# Interface mutations in a minibinder against phosphoribosyl-AMP cyclohydrolase

## The starting design

The starting design is an 89-residue helical minibinder that lays its third helix against an archaeal phosphoribosyl-AMP cyclohydrolase. Nothing here has been assayed: all structures and all effects on binding are computed predictions.

Target sequence: MKPENNKLNFEKLKTRTIDGTPNLILIIAQDFKTGEVLMAAFANREAYEKTLSTGKVHYFSTSRKKVWKKGETSGHFQNVVEIYVDCDMDAVLVKVEQEGGACHTGYRSCFYRKLVYDELKITGEKVFEPGEVY

Starting binder sequence: YRREIRRIRREFRRQRREFRQYQRQAKRLSGDKRARVEEALSSARDLLNEARRILDNPGSDQELQVSQMNFQVQAIAWLFDVIEEIINE

The predicted pose of the binder on its target:
Amino acid sequence: MKPENNKLNFEKLKTRTIDGTPNLILIIAQDFKTGEVLMAAFANREAYEKTLSTGKVHYFSTSRKKVWKKGETSGHFQNVVEIYVDCDMDAVLVKVEQEGGACHTGYRSCFYRKLVYDELKITGEKVFEPGEVY
Amino acid sequence: YRREIRRIRREFRRQRREFRQYQRQAKRLSGDKRARVEEALSSARDLLNEARRILDNPGSDQELQVSQMNFQVQAIAWLFDVIEEIINE
């Protein structure tokens, strides 16, 4: 098998158009030690390649139309430990060492609300006060 | 842990030698090719420096550190492949 056939680059990923922005993939961040899913957001080529080259997760904001480095403002970086790609090549799972909390609301995970029957209940761990960081 | 760390140290030593070889090659390039190769080298240097910091200051979580350094080895190898592709354009 040729090395190029097994090599992952952005061109091998199946991209989507989200809110009029083309060439996006989904990144899911998961806590390497606990297995907790921390957040999900989109990445374009630049964000994906910066994630690889820096070892710190970068996303693309469809509303602001720009790449952003997770944790640049808060210090709550997502340090890459392992990267997985899903079977359809359209989502990337990044296992990370999460500094502080992943959510701007102060929670460790952005998935801090559980649907219980038809209501959302806060079940996540709050790990910082947003006003002290942002 | 010790066996994995010895392997990782060997990989980084090899990559440092390769890094220096690519640095020398970049100086013989000009224009866009040189700028692109130097950018990839800057990223590889940062990863090598981060790996050195981990090796010099081992924490209590050995599995996390080994996995992070294995990722850094792979990311550096990817950057070297990028450099090769640019050079051979």
């Amino acid at each position: 098998m040729k090395p190029e056939n097994n090599k992952l680059n952005f061109e091998k990923l199946k991209t989507r158009t989200i809110d009029g922005t083309p060439n996006l993939i989904l990144i899911i961040a998961q806590d390497f030690k606990t297995g907790e899913v921390l957040m999900a957001a989109f990445a374009n080529r630049e964000a994906y390649e910066k994630t690889l080259s820096t070892g710190k997760v970068h996303y693309f904001s469809t509303s602001r139309k720009k790449v952003w480095k997770k944790g640049e403002t808060s210090g709550h970086f997502q340090n890459v430990v392992e990267i997985y790609v899903d079977c359809d090549m359209d989502a990337v799972l990044v296992k990370v060492e999460q500094e502080g909390g992943a959510c701007h609301t102060g929670y460790r995970s952005c998935f801090y609300r559980k649907l219980v029957y038809d209501e959302l209940k806060i079940t996540g761990e709050k790990v910082f006060e947003p006003g002290e960081v942002y | 842990y010790r066996r994995e760390i010895r392997r990782i140290r060997r990989e980084f030593r090899r990559q440092r030698r390769e890094f220096r070889q690519y640095q020398r090659q970049a100086k013989r390039l000009s224009g866009d090719k040189r700028a692109r190769v130097e950018e990839a080298l800057s990223s590889a240097r940062d990863l090598l420096n981060e790996a050195r910091r981990i090796l010099d200051n081992p924490g209590s979580d050995q599995e996390l550190q080994v996995s992070q350094m294995n990722f850094q080895v792979q990311a550096i190898a990817w950057l070297f492949d990028v450099i090769e592709e640019i050079i051979n354009e």

Near the beginning of helix 3, binder residues E63, L64 and S67 gather around the ring of target F32. Binder L64 also reaches target V81 and E97, while binder Q68 rests on the same valine and hydrogen-bonds to the glutamate. In the middle of the helix, binder F71 sits in a largely nonpolar patch formed by target L52, G55, V80 and I83. Two turns later, binder W78 lies against target E49 and L52. Salt bridges flank this stretch, one from binder D61 in the preceding loop to target K33, the other from binder D81 to target K7.

Each mutant is compared with the working design, meaning the best-ranked sequence up to that point. All mutations are in the binder.

## The central face of helix 3

It seems from the prediction that F71L, placed in the starting design, is unfavorable to binding. The phenylalanine spans target L52, G55, V80 and I83, whereas the leucine mutant cannot be placed reliably on the target. Leucine is also hydrophobic, so the likely shortfall is in size and shape. The starting design remains the working design.

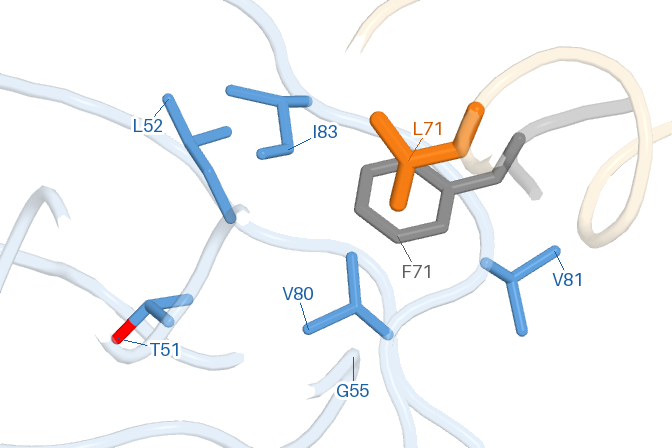
F71L beside target L52, G55, V80 and I83, with the old side chain in gray, the new one in orange and target residues in blue. Each close-up shows one of several predicted models, with close polar atoms joined by dashes; the text follows the consensus of the predictions, so the two can differ.

The predicted binding outlook for L64F is positive. The ring keeps the leucine's contacts with target F32, V81 and E97 and adds target K33, so broader coverage of this patch may explain the gain. Elsewhere, binder W78 acquires a hydrogen bond to target N9, binder D61 stops resting on target K33, and binder Q68 loses its close packing on target V81 and its hydrogen bond to target E97. L64F is carried forward.

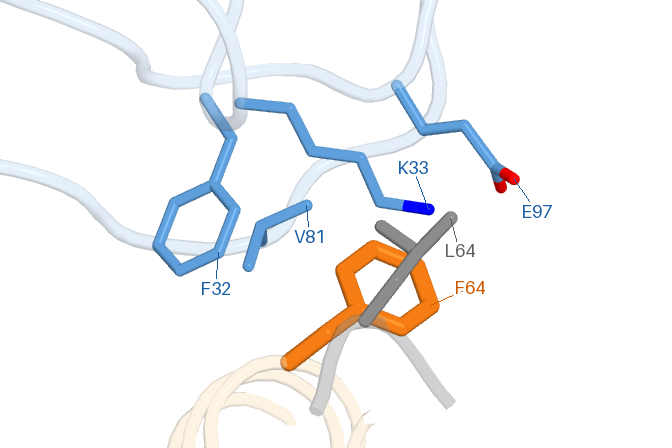
L64F with target F32, K33, V81 and E97.

In the model, Q68K makes the binder stickier toward the target. The glutamine now only grazes target V80 and V81, and the lysine is similarly light in its contact with target N79, V80, V81 and E97. A positive charge near that glutamate is a plausible advantage, although no salt bridge appears in this mutant. The working design now carries L64F and Q68K.

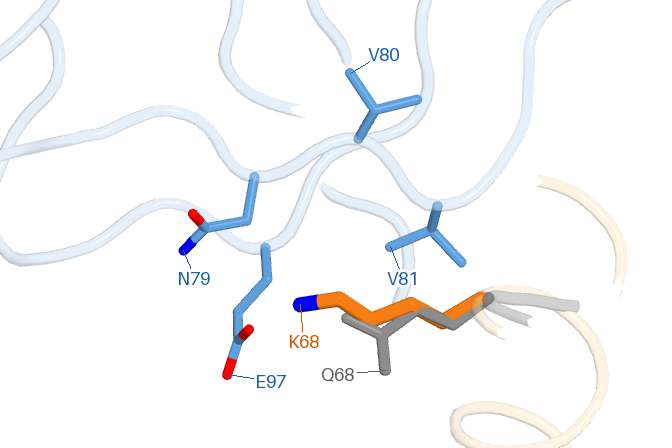
Q68K with target N79, V80, V81 and E97.

## Along the length of helix 3

The calculation for L79F suggests much poorer binding. The leucine, late in helix 3, lies against target S53, and with phenylalanine no dependable arrangement of the complex emerges. A rigid, larger ring may not fit so close to the target helix that carries this serine. The working design keeps L79.

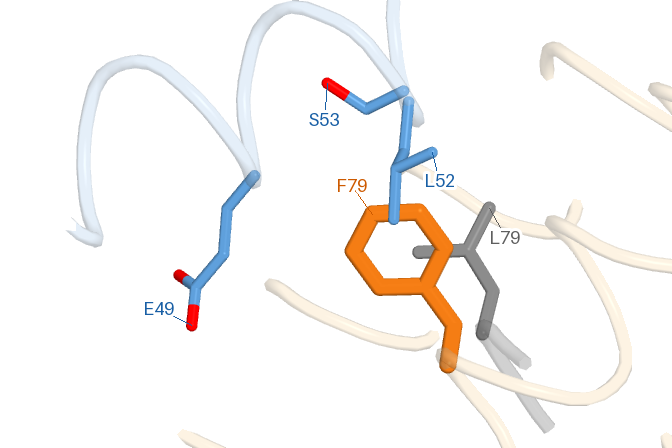
L79F with target E49, L52 and S53.

S67R is predicted to strongly disfavor complex formation. The small serine fits against target F32 and E82 and hydrogen-bonds to the glutamate. Arginine would complement that acidic residue in charge, but its contacts cannot be read because the mutant's placement is uncertain. The site probably has too little room for so long a side chain, and the serine stays.

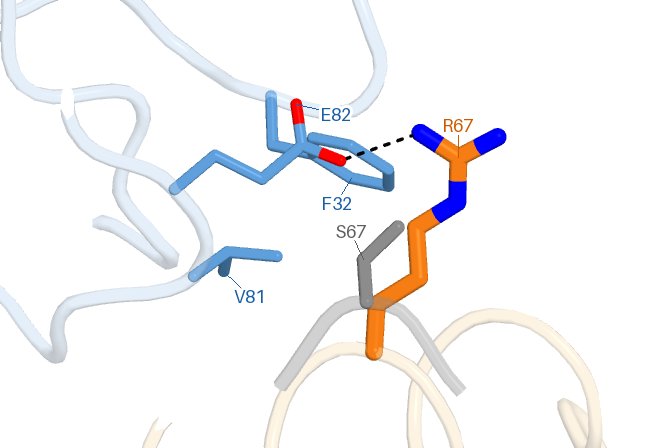
S67R with target F32, V81 and E82.

If we introduce F64L and F71A together, the expected result is far looser binding. The pair removes one ring from target F32, K33, V81 and E97 and another from target L52, G55, V80 and I83, and no well-defined complex remains. Alanine presumably leaves the second patch mostly uncovered, but F64L also undoes an earlier gain, so the loss cannot be assigned to either alone. The pair is not adopted.

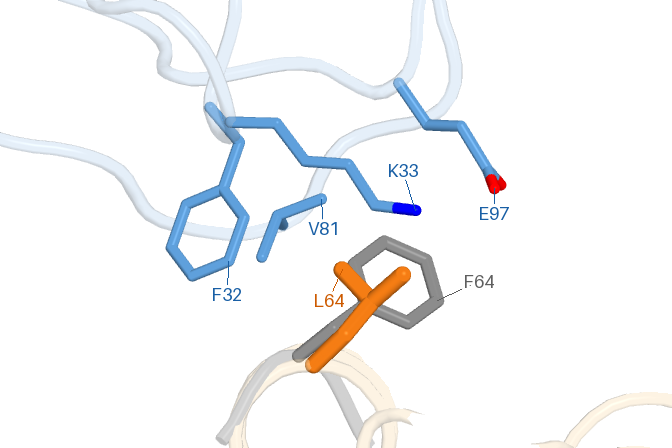
F64L, from the F64L/F71A mutant, with target F32, K33, V81 and E97.

D81A, placed in the working design, appears highly unfavorable to predicted binding. The aspartate only brushes target P3 and N5, yet the alanine mutant has no reliable binding position. Such light contacts do not explain so large an effect. Loss of negative charge near target K7, the aspartate's partner in the starting design, may contribute. Binder D81 is retained.

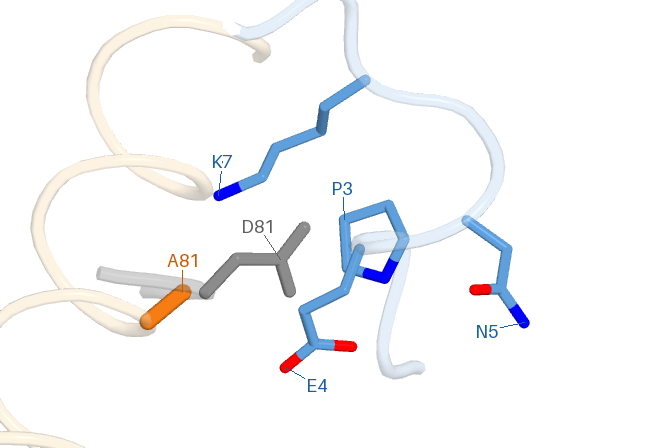
D81A with target P3, E4, N5 and K7.

## The patch around target L52 and I83

For F71H, the computed binding outlook is strongly negative. Phenylalanine covers target L52, G55, V80 and I83, while the histidine mutant yields no trustworthy structure of the complex. Histidine keeps a flat ring but is smaller and has polar nitrogens, which are probably costly to bury among these residues. The working design is unchanged.

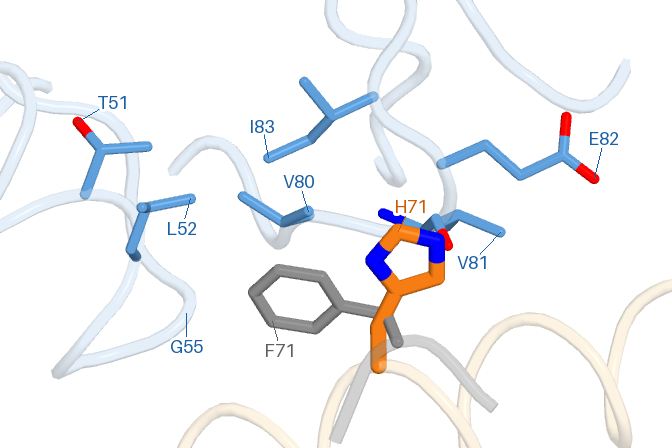
F71H with target L52, G55, V80 and I83.

F71L, now made alongside L64F and Q68K, renders the modelled binder much less sticky toward the target. This time the contacts can be read: leucine holds on to target V80 and I83 but no longer reaches target L52 or G55. Binder S43 also loses contact with target S53, and binder W78 with target L8, while a salt bridge from binder D81 to target K7 returns without making up the difference. Phenylalanine seems to be favored because it bridges both sides of the patch, and it is kept.

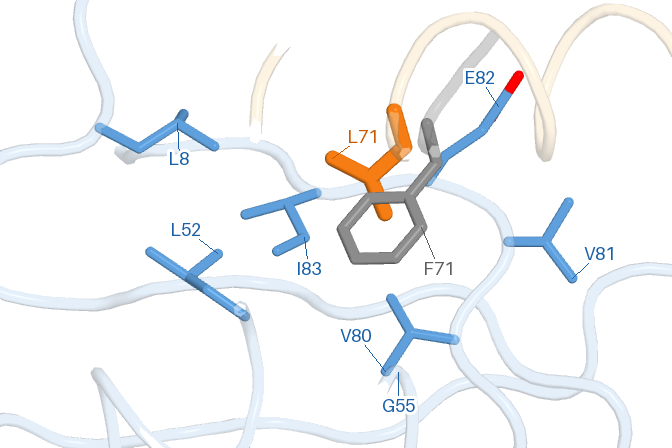
F71L with target L8, L52, G55, V80 and I83.

## The two ends of helix 3

Evaluating F64L together with E84W predicts better binding. Leucine at position 64 still touches target F32 and V81 but gives up target K33 and E97. At the other end of the helix, a glutamate with no lasting contact becomes a tryptophan that lies across target M1, K2 and P3. Binder L47 also comes to rest on target S53.

The broad indole ring plausibly extends the interface onto the target's N-terminal loop, but E84W is not examined alone, so the gain belongs to the pair. Both are carried forward, leaving a working design that differs from the start by Q68K and E84W.

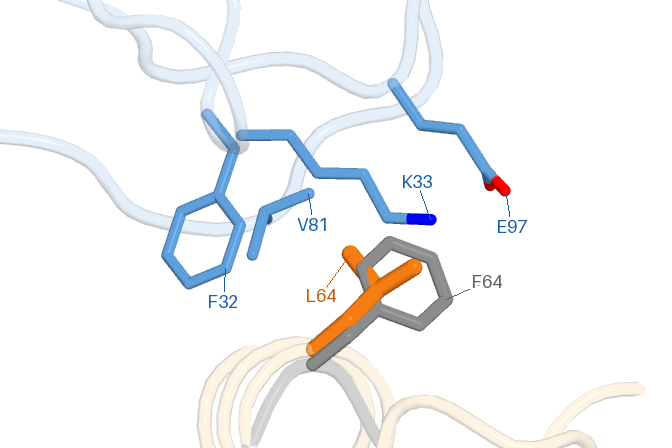
F64L, from the F64L/E84W mutant, with target F32, K33, V81 and E97.

## Helix 2 and the flanks of helix 3

L47R is expected to favor complex formation. The leucine, on helix 2, simply leans on target S53. Arginine instead lies against target T54 and hydrogen-bonds to the backbone of target S53 and T54, while binder S43 loses its packing on target S53. These target residues end a helix, where backbone carbonyls tend to be exposed and are likely good partners for a positively charged hydrogen-bond donor. L47R joins the working design.

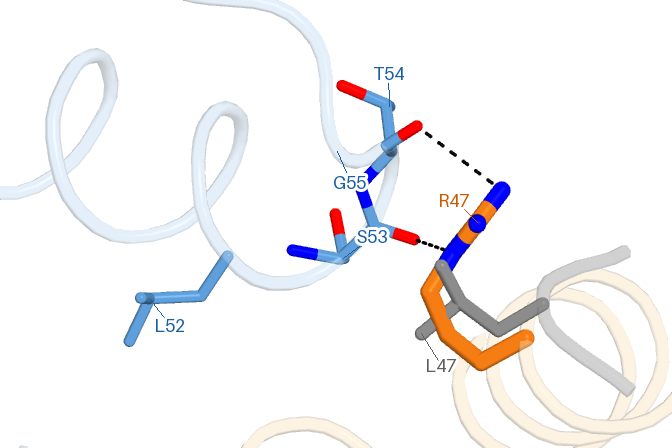
L47R with target L52, S53, T54 and G55.

If we introduce S67Y and D81V, the prediction is much looser binding. Tyrosine still contacts target F32 and E82 but lacks the serine's hydrogen bond to the glutamate. Valine keeps the aspartate's contact with target P3 but removes its charge. Binder E18 also parts from target M1, binder L64 no longer reaches target E97, and the backbone hydrogen bond between binder Q74 and target N5 disappears. Added bulk at 67, lost charge at 81 or both could be responsible, and neither mutation is kept.

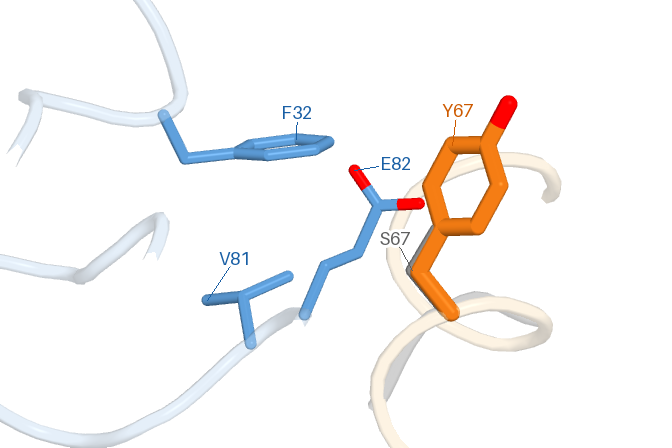
S67Y, from the S67Y/D81V mutant, with target F32, V81 and E82.

It seems that R47T and E63L, placed together in the working design, are very unfavorable to modelled binding. Beforehand, the arginine bonds to the backbone of target S53 and T54 and the glutamate lies against target F32. Afterward, the binder's position is too uncertain to assign contacts. Threonine is probably too short to replace the arginine's bonds, though its effect cannot be separated from that of E63L. Binder R47 and E63 both stay.

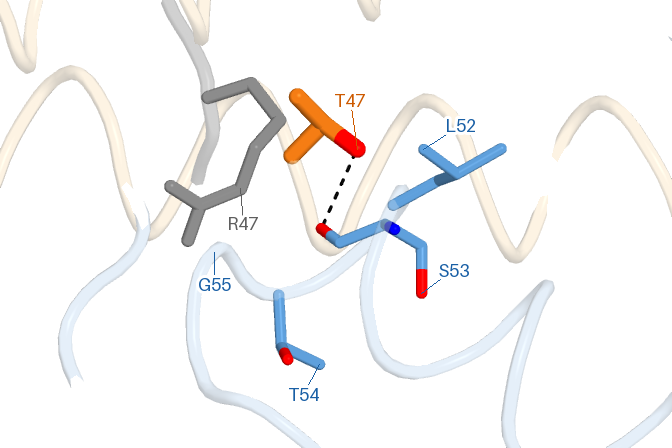
R47T, from the R47T/E63L mutant, with target L52, S53, T54 and G55.

## The connecting loop and its neighboring helices

The predicted binding outlook for P58L is about neutral. In the loop between helices 2 and 3, neither proline nor leucine makes a persistent contact with the target. Binder D61 gains a salt bridge to target K33, while binder Q74 and A77 lose their contacts with target N5 and binder W78 loses target L8. These shifts may offset one another or simply matter little. The working design keeps its proline.

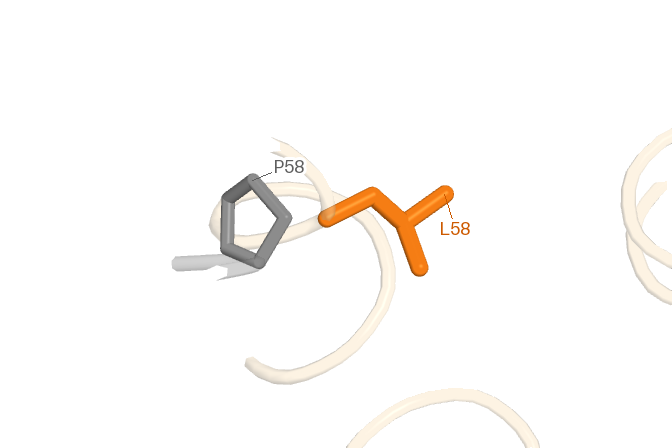
P58L in the binder loop, with no target residue near enough to be drawn.

In the model, S67R makes the current working design less sticky toward the target. Here the arginine can be placed: it contacts target F32 and E82 and exchanges the serine's hydrogen bond for a salt bridge to that glutamate. It also brings its positive charge close to target K95. Binder L64 loses target E97, and binder Q74 and A77 lose target N5. Repulsion and crowding likely outweigh the salt bridge, and crowding would fit the tyrosine-containing mutant as well. Serine is again retained.

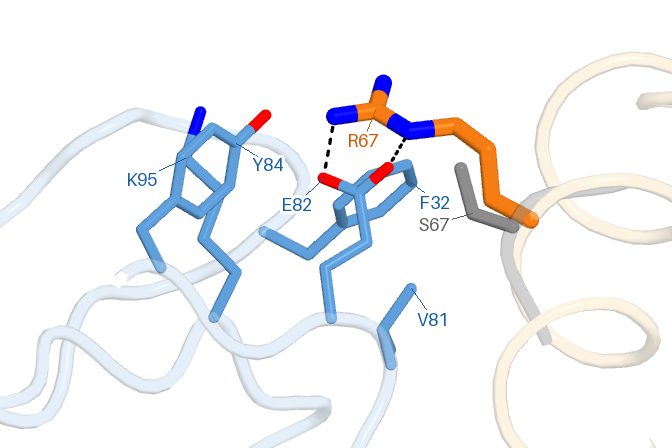
S67R with target F32, V81, E82, Y84 and K95.

The calculation for S43A suggests essentially unchanged binding. Serine and alanine at this helix 2 position both just skim target S53, so the hydroxyl probably contributes little. Binder E18 loses target M1, and binder Q74 and A77 lose target N5, at no evident cost. The mutation is not carried forward.

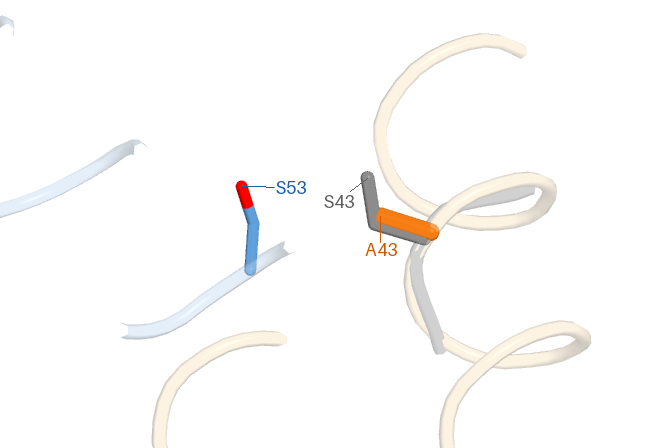
S43A with target S53.

## The complete interface

The best design overall carries L47R, Q68K and E84W, with position 64 back at its original leucine. Its predicted binding ranks far above that of the start, and its interface is modelled with confidence.

Final binder sequence: YRREIRRIRREFRRQRREFRQYQRQAKRLSGDKRARVEEALSSARDRLNEARRILDNPGSDQELQVSKMNFQVQAIAWLFDVIWEIINE

In this complex, binder K68 rests on target V81 and forms a salt bridge with target E97. Binder R47 bonds to the backbone of target S53 and T54, and binder W84 covers target M1, K2 and P3 while hydrogen-bonding to the methionine's backbone. In the middle, binder F71 fills its original patch, and binder W78 contacts target L8, E49 and L52 and hydrogen-bonds to target N9.

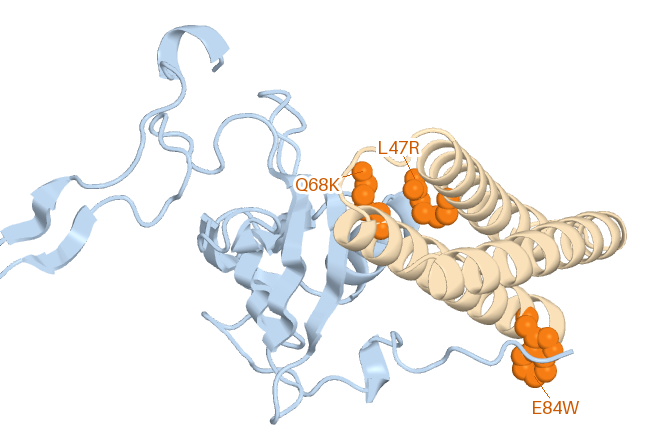
The whole final complex, with the target in pale blue, the binder in pale orange and side chains that differ from the start as orange spheres.

## What the target wants from a binder

The predictions favor a helix anchored by phenylalanine at position 71, spanning target L52, G55, V80 and I83. Smaller or more polar replacements fare worse in every mutant that contains one. A hydrophobic residue at 64 covers target F32 and V81. Phenylalanine outranks leucine there when compared directly, although the best design has leucine together with tryptophan at 84, which reaches the target's N-terminus. Binder W78 also makes broad contact, but is never varied.

Around this core, the predictions favor arginine at 47 for the backbone at the end of the target helix, lysine at 68 near target E97, a small hydrogen-bonding serine at 67 beside target E82, and aspartate at 81. They disfavor arginine at 67, despite the available salt bridge, as well as phenylalanine in place of leucine at 79, alanine at 81, and the pairs S67Y/D81V and R47T/E63L. Binder positions 43 and 58 have little or no contact with the target, and the mutations made there leave predicted binding about the same.